The target was a DUF2750 domain-containing protein from Echinimonadaceae.

Target sequence: MSEYSEQQITEWGQQNEEQRFDLFLGLAVKHKQVWALSDDQGCLIVDSDGEQLLPVWPLEVFAKAASVEEWQGLEPLAISLEDWEQKWLPGMENDVIDVAVFPDLEGSSEVIAAEELAVHLKLQKKKAPIA

Starting minibinder sequence: QALFLVLKIDEINNPEELEAELLELIKIAKRVSPYMAEYAEWLYEQFRKSDDPDDFRMFKRKLKKLAKRLERKLERREEGEEREERRRRIRRRR

The two are predicted to dock like this:
Amino acid sequence: MSEYSEQQITEWGQQNEEQRFDLFLGLAVKHKQVWALSDDQGCLIVDSDGEQLLPVWPLEVFAKAASVEEWQGLEPLAISLEDWEQKWLPGMENDVIDVAVFPDLEGSSEVIAAEELAVHLKLQKKKAPIA
Amino acid sequence: QALFLVLKIDEINNPEELEAELLELIKIAKRVSPYMAEYAEWLYEQFRKSDDPDDFRMFKRKLKKLAKRLERKLERREEGEEREERRRRIRRRR
């Protein structure tokens, strides 16, 4: 019942930051969920040059693949798109926590403010599904 | 380029100047990120629709945040892509 082949997953994970950002928008809207990493102490927040970032992925498999090295032992956390838009993004905007969207295994990602991402998700819902 | 975009916005105290700066930020964003440009254009439309004078501080704050992100994008292009990766566990905020 896997919706996506291993080859497709590998190809998506190897795309550049902009392509992965577009994939995140399409997949998050299609599946109505976003994935983070967490443990019993809470969600992973990364400090990058004094900025707090929440890394997120469009599919569980990508979040799980990122749970290596310093992030070993963290588990994927599903966040419904409704909760993401109604609770997480507004709270993150107030707390000045930005989003690292679909980081690759080298840690590269588009970084975007919570409200900016909320706007992109809104605009994405007006588009056709991912082809 | 205006490498001090955030400082420029700090000096703005009226809506006419803020509008002009937002239009300038759109031009800059189009050169470095279509996503930031799309957001900046959306923000401009919200600014144009606003009838509440109290929104000035909200829009100024949003513009400063956008300007800071633009400065970082321009800076990364000049230095090449040097990755800063800090992997720390921080307790859940929720």
């Amino acid at each position: 019942m896997s919706e996506y082949s291993e080859q497709q997953i590998t190809e998506w994970g190897q795309q550049n930051e902009e392509q992965r950002f577009d994939l995140f928008l399409g997949l998050a809207v299609k599946h109505k969920q976003v994935w983070a990493l967490s443990d019993d102490q809470g969600c992973l927040i990364v400090d990058s040059d004094g900025e707090q970032l929440l890394p997120v992925w469009p599919l569980e498999v990508f979040a799980k693949a990122a749970s290596v090295e310093e992030w070993q032992g963290l588990e994927p956390l599903a966040i419904s798109l409704e909760d993401w838009e109604q609770k997480w993004l507004p709270g993150m905007e107030n707390d000045v926590i930005d989003v690292a969207v679909f980081p690759d295994l080298e840690g590269s990602s588009e970084v975007i403010a919570a409200e900016e991402l909320a706007v992109h998700l809104k605009l994405q819902k007006k588009k056709a599904p991912i082809a | 380029q205006a490498l001090f975009l955030v400082l420029k916005i700090d000096e703005i105290n009226n809506p006419e100047e803020l509008e002009a700066e937002l239009l300038e930020l759109i031009k800059i964003a189009k050169r470095v990120s279509p996503y930031m440009a799309e957001y900046a254009e959306w923000l401009y439309e919200q600014f144009r629709k606003s009838d509440d004078p109290d929104d000035f501080r909200m829009f100024k704050r949003k513009l400063k945040k956008l300007a800071k992100r633009l400065e970082r994008k321009l800076e990364r292009r000049e230095e090449g892509e040097e990755r800063e990766e800090r992997r720390r566990r921080i307790r859940r905020r929720r």

All structures and effects on binding described here were computed predictions, not laboratory measurements.

Trial 1 set E38->Q, in the binder's third helix, against the starting design as incumbent, and predicted binding was indistinguishable. E38 had rested against target H120 and L123, while glutamine kept only H120, and binder K62 lost its salt bridge to target E115. The negative charge at position 38 appeared dispensable, but the change was not kept.

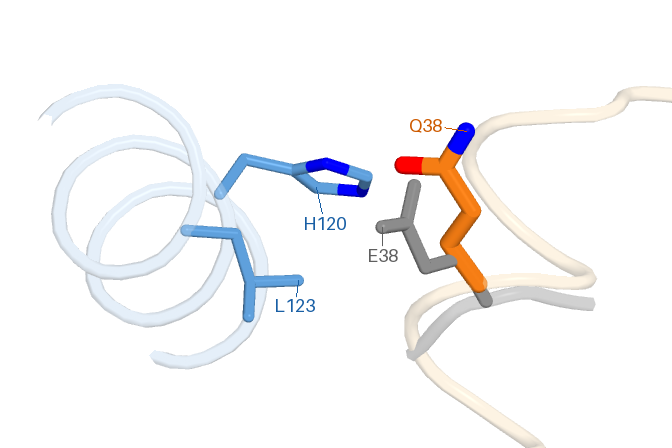
E38->Q beside target H120 and L123, with the old side chain gray, the new one orange and target residues blue. Here and below, any dashes link polar atoms that lie close in one sampled model; the text follows the consensus of the predictions, so the two can differ.

Trial 2 assessed R69->W, in the binder's fourth helix, and the variant was predicted to bind far less strongly than the incumbent. Arginine had hydrogen-bonded to the backbone of target V111, lain against I112 and E116, and formed a salt bridge with E116. Tryptophan could not supply that charge pairing, a plausible cost, although the variant's placement was too uncertain to show what it did instead.

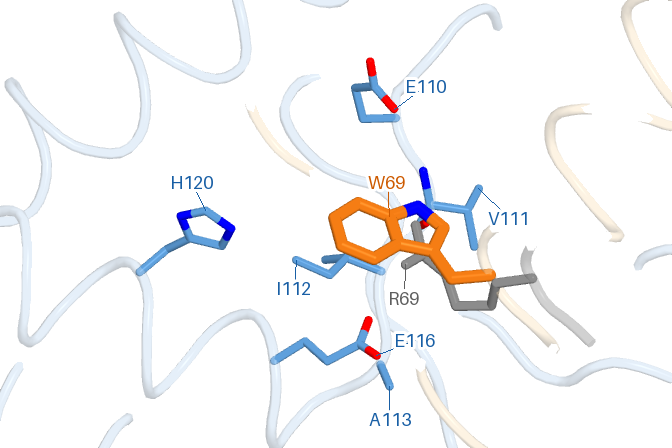
R69->W with target V111, I112, E116 and their neighbours.

Trial 3 made the change E84->D in the binder's C-terminal loop, with no difference in predicted binding. Glutamate had sat near the like charge of target D49, and the shorter aspartate only grazed target S48. Any relief of repulsion was apparently too small to matter.

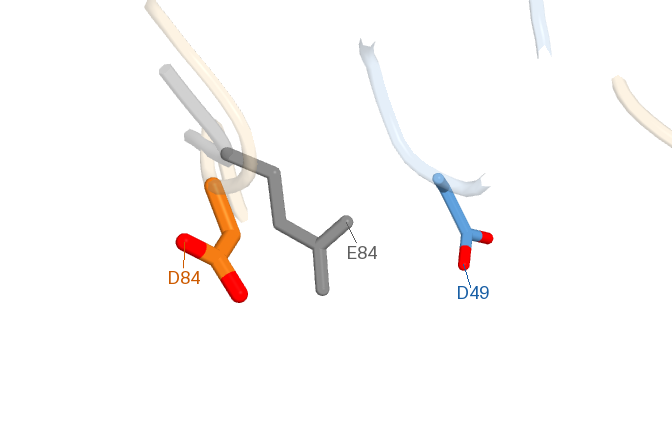
E84->D near target D49.

With L66->F in trial 4, modelled binding was unaffected. Leucine and phenylalanine alike only brushed target E116 from the binder's fourth helix, and binder R69 stopped packing against that residue. The larger ring seemed to be accommodated without adding useful contact.

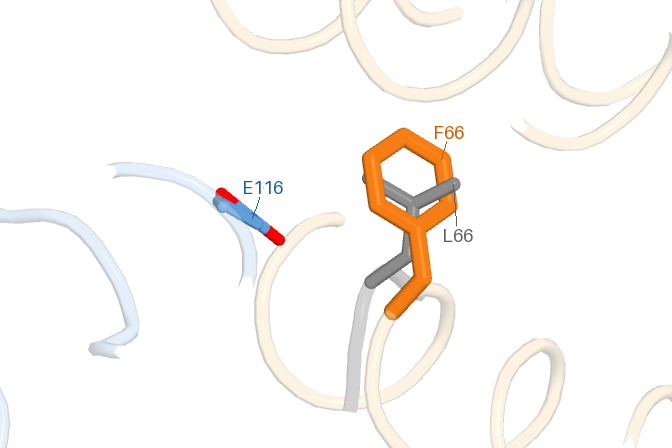
L66->F beside target E116.

In trial 5, Y39->F, R72->D and E84->A together were a step backward in predicted binding. In the binder's third helix, F39 kept tyrosine's packing against target E116 and V119 but lost E115. In the fourth helix, D72 gave up arginine's packing and salt bridge with target E51, while A84 in the loop made no lasting contact. Placing an acid where a base had paired with E51 was a plausible cause, but no change was isolated.

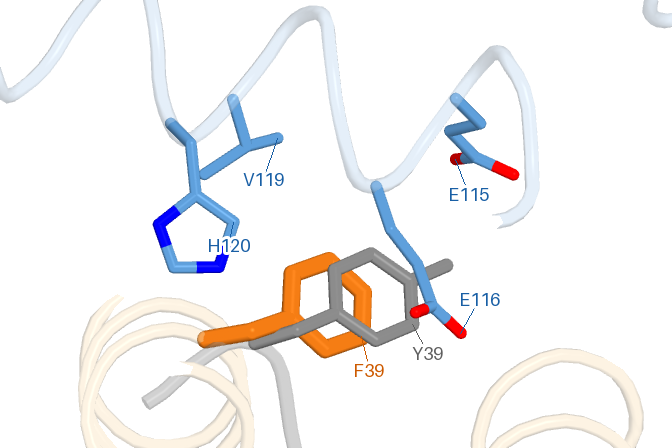
Y39->F with target E115, E116, V119 and H120.

Trial 6 compared R69->F with the incumbent and found its predicted binding inferior. The variant could not be placed reliably on the target. A phenyl ring offered neither a donor for the backbone of target V111 nor a charge for E116, which suggested that bulk alone did not replace arginine's polar interactions.

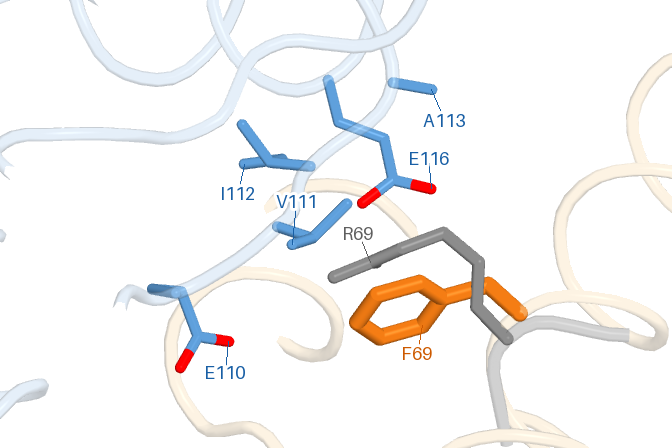
R69->F, with the variant laid onto the earlier design's pose, near target V111, I112 and E116.

The trial 7 variant, carrying R72->H, R83->Y and R91->L, was expected to bind about as strongly as the incumbent. H72 scarcely reached target E51, arginine's former salt-bridge partner. In the binder's loop, Y83 lost the salt bridge to target E106, and L91 exchanged a hydrogen bond to target Q41 for a glancing contact with I45. These arginines did not appear essential, so the lost E51 bridge alone probably did not explain trial 5.

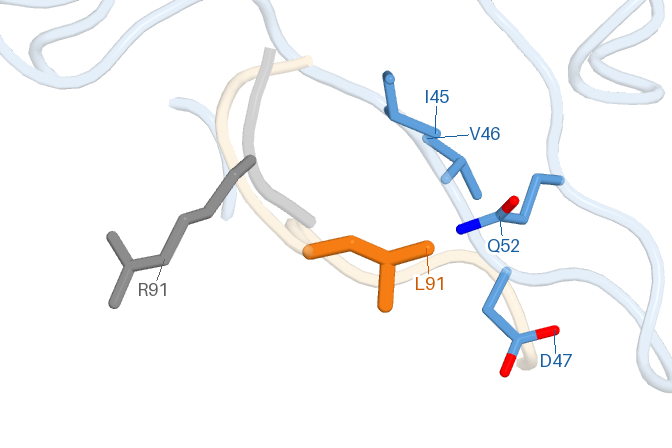
R91->L, with the old binder laid onto the new pose, near target I45, V46, D47 and Q52.

Trial 8 introduced E38->H, and the outcome was a steep decline in predicted binding. Glutamate had packed against target H120 and L123, whereas the histidine variant had no dependable bound arrangement. Since glutamine had been tolerated, loss of charge was an unlikely explanation. The ring may have fitted poorly, but the contacts did not establish why.

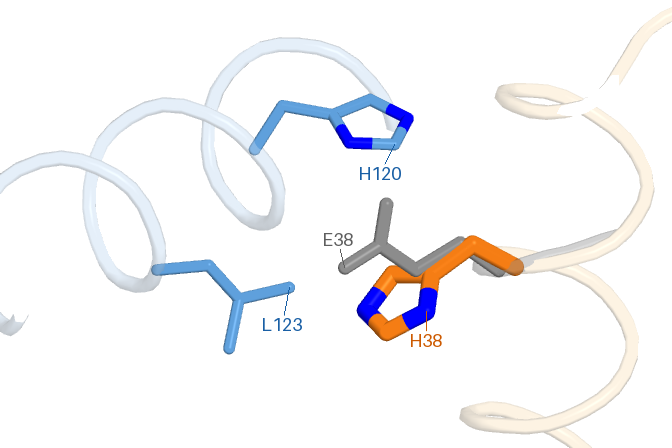
E38->H beside target H120 and L123.

As for E84->R in trial 9, computed binding was essentially unaffected. Reversing the charge removed the acid near target D49, but the arginine found no stable partner. Together with the aspartate result, this suggested that this loop position contributed little with either charge.

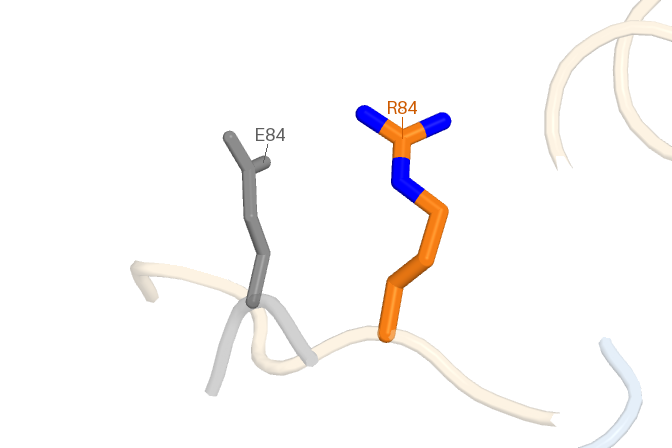
E84->R, with the old binder laid onto the new pose and no target residue close enough to draw.

For predicted binding, trial 10's combination of R83->K, R88->P and R94->G was a setback. All lay in the binder's terminal loop. K83 lost the salt bridge to target E106, and G94 lost the packing against target W88. P88 settled against target V46, where arginine had only skimmed L44 and I45. The binder also shifted, and its R69 left target E116 for D98. Proline restricts a backbone and glycine loosens it, so altered loop shape may have contributed, though the effects could not be separated.

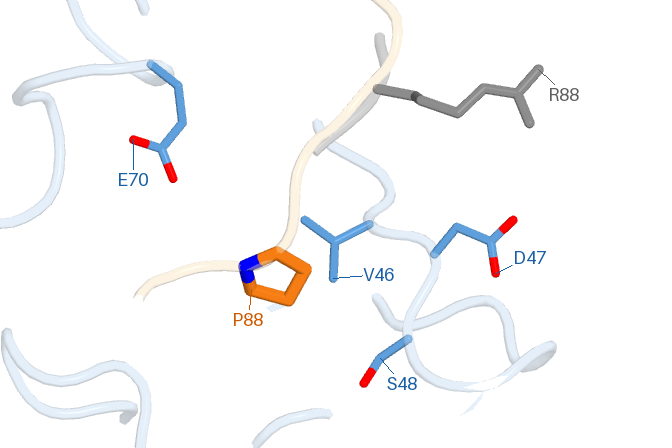
R88->P, with the old binder laid onto the new pose, near target V46, D47, S48 and E70.

Trial 11 set Y35->F, R69->W and R83->H against the incumbent, and predicted binding proved comparable. In the binder's third helix, F35 lost the hydroxyl's hydrogen bonds to target E18 and D22, but kept its packing against E18, F21, D22 and H120 and its backbone hydrogen bond to H120. W69 lay against target E51, D98 and V111 and hydrogen-bonded to D98, while H83 lost the bridge to target E106.

The binder had moved, bringing its P34 against target E18 and its K68 against target E51, while its K62 left target E115 and took over E93 from binder K65. Tryptophan at 69, so costly alone, was thus tolerated in this company, perhaps because the new pose gave it a surface and a polar partner. The starting design remained the incumbent.

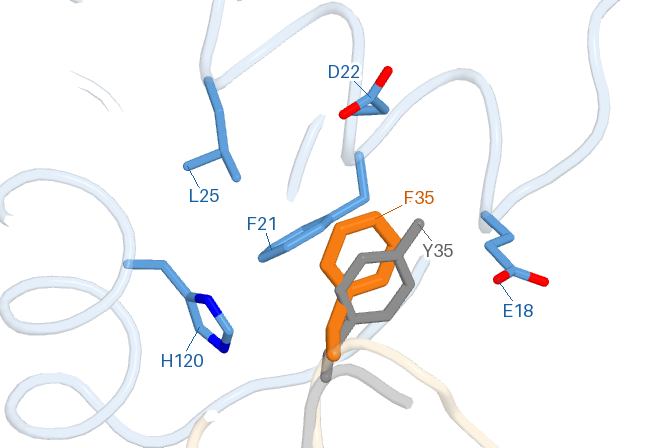
Y35->F among target E18, F21, D22, L25 and H120.

Trial 12 assessed K65->R, and the variant was predicted to bind more strongly than the incumbent. From the binder's fourth helix, lysine had formed a salt bridge with target E93, whereas arginine paired with target D98. With the charge unchanged, the gain probably came from arginine's longer reach and broad guanidinium group, well suited to a cluster of carboxylates. This variant became the incumbent.

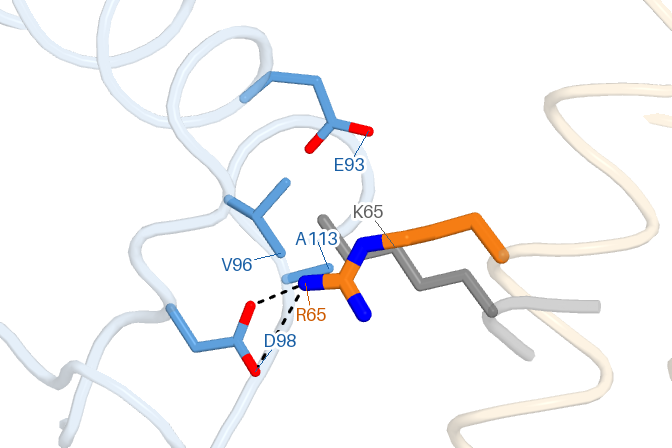
K65->R with target E93, V96, D98 and A113.

In trial 13 the change R69->V was made to the new incumbent, and modelled binding fell sharply. No trustworthy pose emerged. Valine was too short and nonpolar to reproduce arginine's bonds to target E116 and the V111 backbone, and its branched side chain is generally a poor fit for helices. Either shortcoming could have contributed.

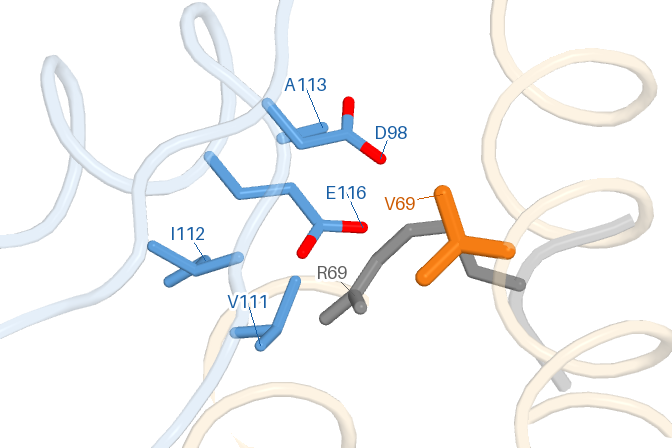
R69->V near target D98, V111, I112, A113 and E116.

With M36->H in trial 14, predicted binding suffered. Methionine, in the binder's third helix, had made only marginal contact with target E116, and histidine formed a hydrogen bond to it. However, the binder shifted. Its R69 gave up target I112, E116 and the V111 backbone for salt bridges with E51 and D98, and its E84 came near the like charge of target D49. The new hydrogen bond apparently did not pay for the rearrangement.

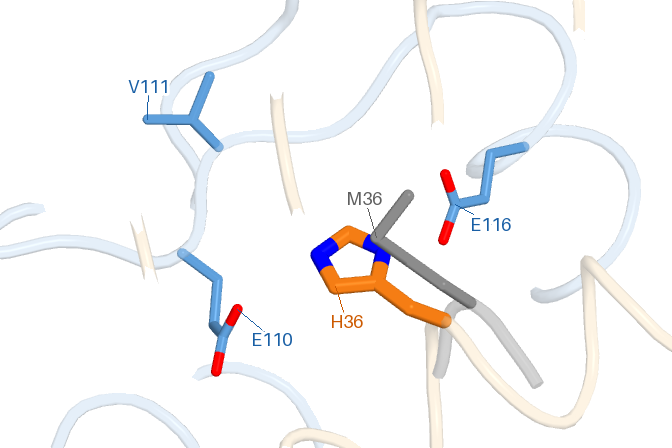
M36->H beside target E110, V111 and E116.

In trial 15, P34->R, M36->H and W42->Y together were an improvement over the incumbent in predicted binding. All sat in the binder's third helix. Where proline had hardly reached target E18, R34 packed against it and formed salt bridges with E18 and D22. H36 again hydrogen-bonded to target E116. Y42 kept tryptophan's packing against target V119 and added a hydrogen bond to K122.

The pose moved here too. Binder R69 again paired with target E51 and D98, releasing I112 and the V111 backbone, which binder K73 now hydrogen-bonded. Binder E38 lost contact with target L123. Because M36->H alone had been harmful, the gain presumably depended on R34, Y42 or both, and whether H36 helped in their company remained unknown. All three changes were carried forward.

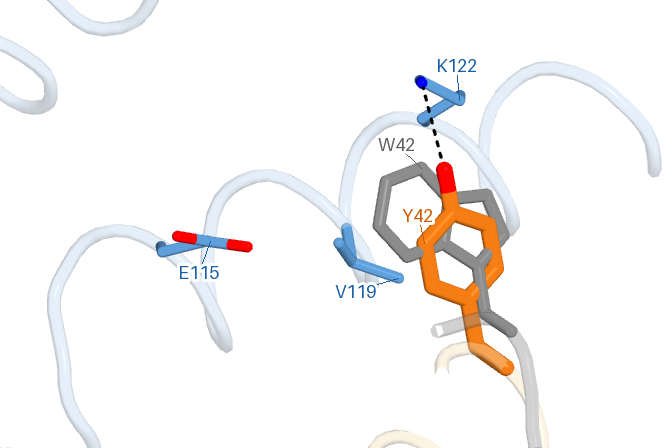
W42->Y with target E115, V119 and K122.

Trial 16 compared K62->H with that incumbent and found its predicted binding superior. Lysine, in the binder's fourth helix, had packed against target E115 and formed a salt bridge with it. Histidine kept the packing and hydrogen-bonded to target E93. Nearby, binder R61 gained a salt bridge to E93, and binder R65, which by then also reached E93, exchanged it for packing and a salt bridge with E115. Binder Y35 and E38 lost packing against target E110 and H120, respectively. The benefit may have come from a better distribution of the neighbouring arginines among the target's acids. The change was kept.

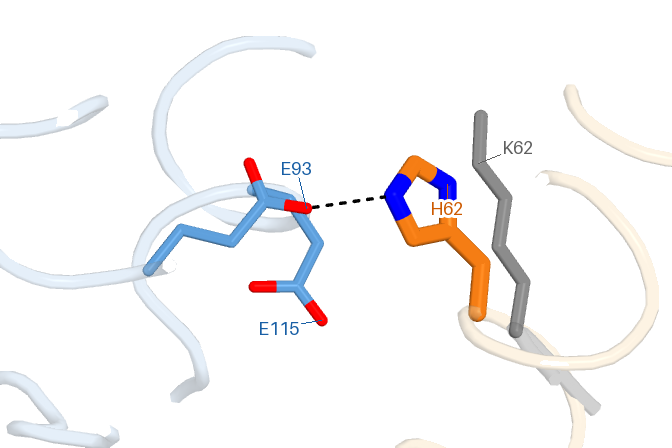
K62->H beside target E93 and E115.

The trial 17 variant, with I12->V, R69->V and R72->L, was expected to bind less strongly than the incumbent. Binder position 12, in a loop, had no persistent target contact before or after. V69 lost the salt bridges to target E51 and D98 and only grazed D98 and V111. L72 still lay against target E51 but lost the salt bridge and a hydrogen bond to the D49 backbone. Elsewhere, binder Y39 and R92 lost packing against target E115 and Q41, respectively, and binder R94 replaced R93 against target W88. Removing positive charge from this acidic patch was the likeliest cause, consistent with trial 13, though the changes were not separated here.

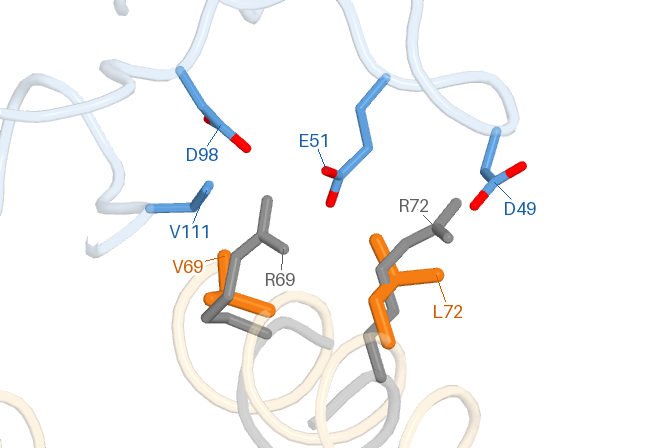
R69->V and R72->L with target D49, E51, D98 and V111.

The best design overall was that of trial 16, carrying P34->R, M36->H, W42->Y, K62->H and K65->R. It was predicted to bind far better than the starting design, and its interface was modelled with confidence.

Final sequence: QALFLVLKIDEINNPEELEAELLELIKIAKRVSRYHAEYAEYLYEQFRKSDDPDDFRMFKRHLKRLAKRLERKLERREEGEEREERRRRIRRRR

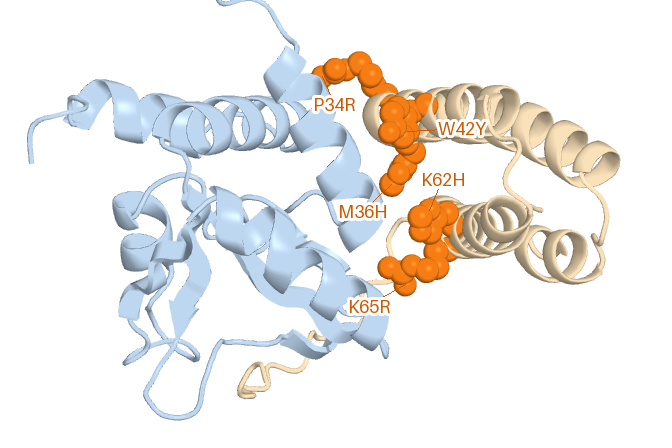
The whole final complex, with the target pale blue, the binder pale orange and the side chains that differ from the start as orange spheres.

The predictions favored a binder that met this acidic target with aromatic packing on one helix and basic side chains on the next. In the third helix of the best design, Y35 lay against target E18, F21 and H120, Y39 against target E115, E116 and V119, and Y42 against target V119, with a hydrogen bond to K122. Alongside them, R34 paired with target E18 and D22, and H36 bonded to target E116, though R34, H36 and Y42 were supported only as a set. In the fourth helix, the clearest preferences were histidine at 62, by target E93 and E115, arginine at 65, by target D98 and E115, and arginine at 69, by target E51, D98 and V111. Binder R61, R72, K73 and R76 extended the charge pairing to target E93, E51, E110 and D49, respectively. The arginine-rich tail added contacts around target Q41, I45, W71, W88 and D95, but no variant that altered it improved predicted binding.

The predictions argued against histidine at binder position 38, histidine at 36 on its own, and hydrophobic replacements for R69, which were tolerated only once, as tryptophan in a combination that moved the binder. More tentatively, they disfavored an acid at 72 and proline or glycine in the tail. Above all, they favored keeping the aromatic face while placing long basic side chains and hydrogen-bond donors within reach of specific target carboxylates.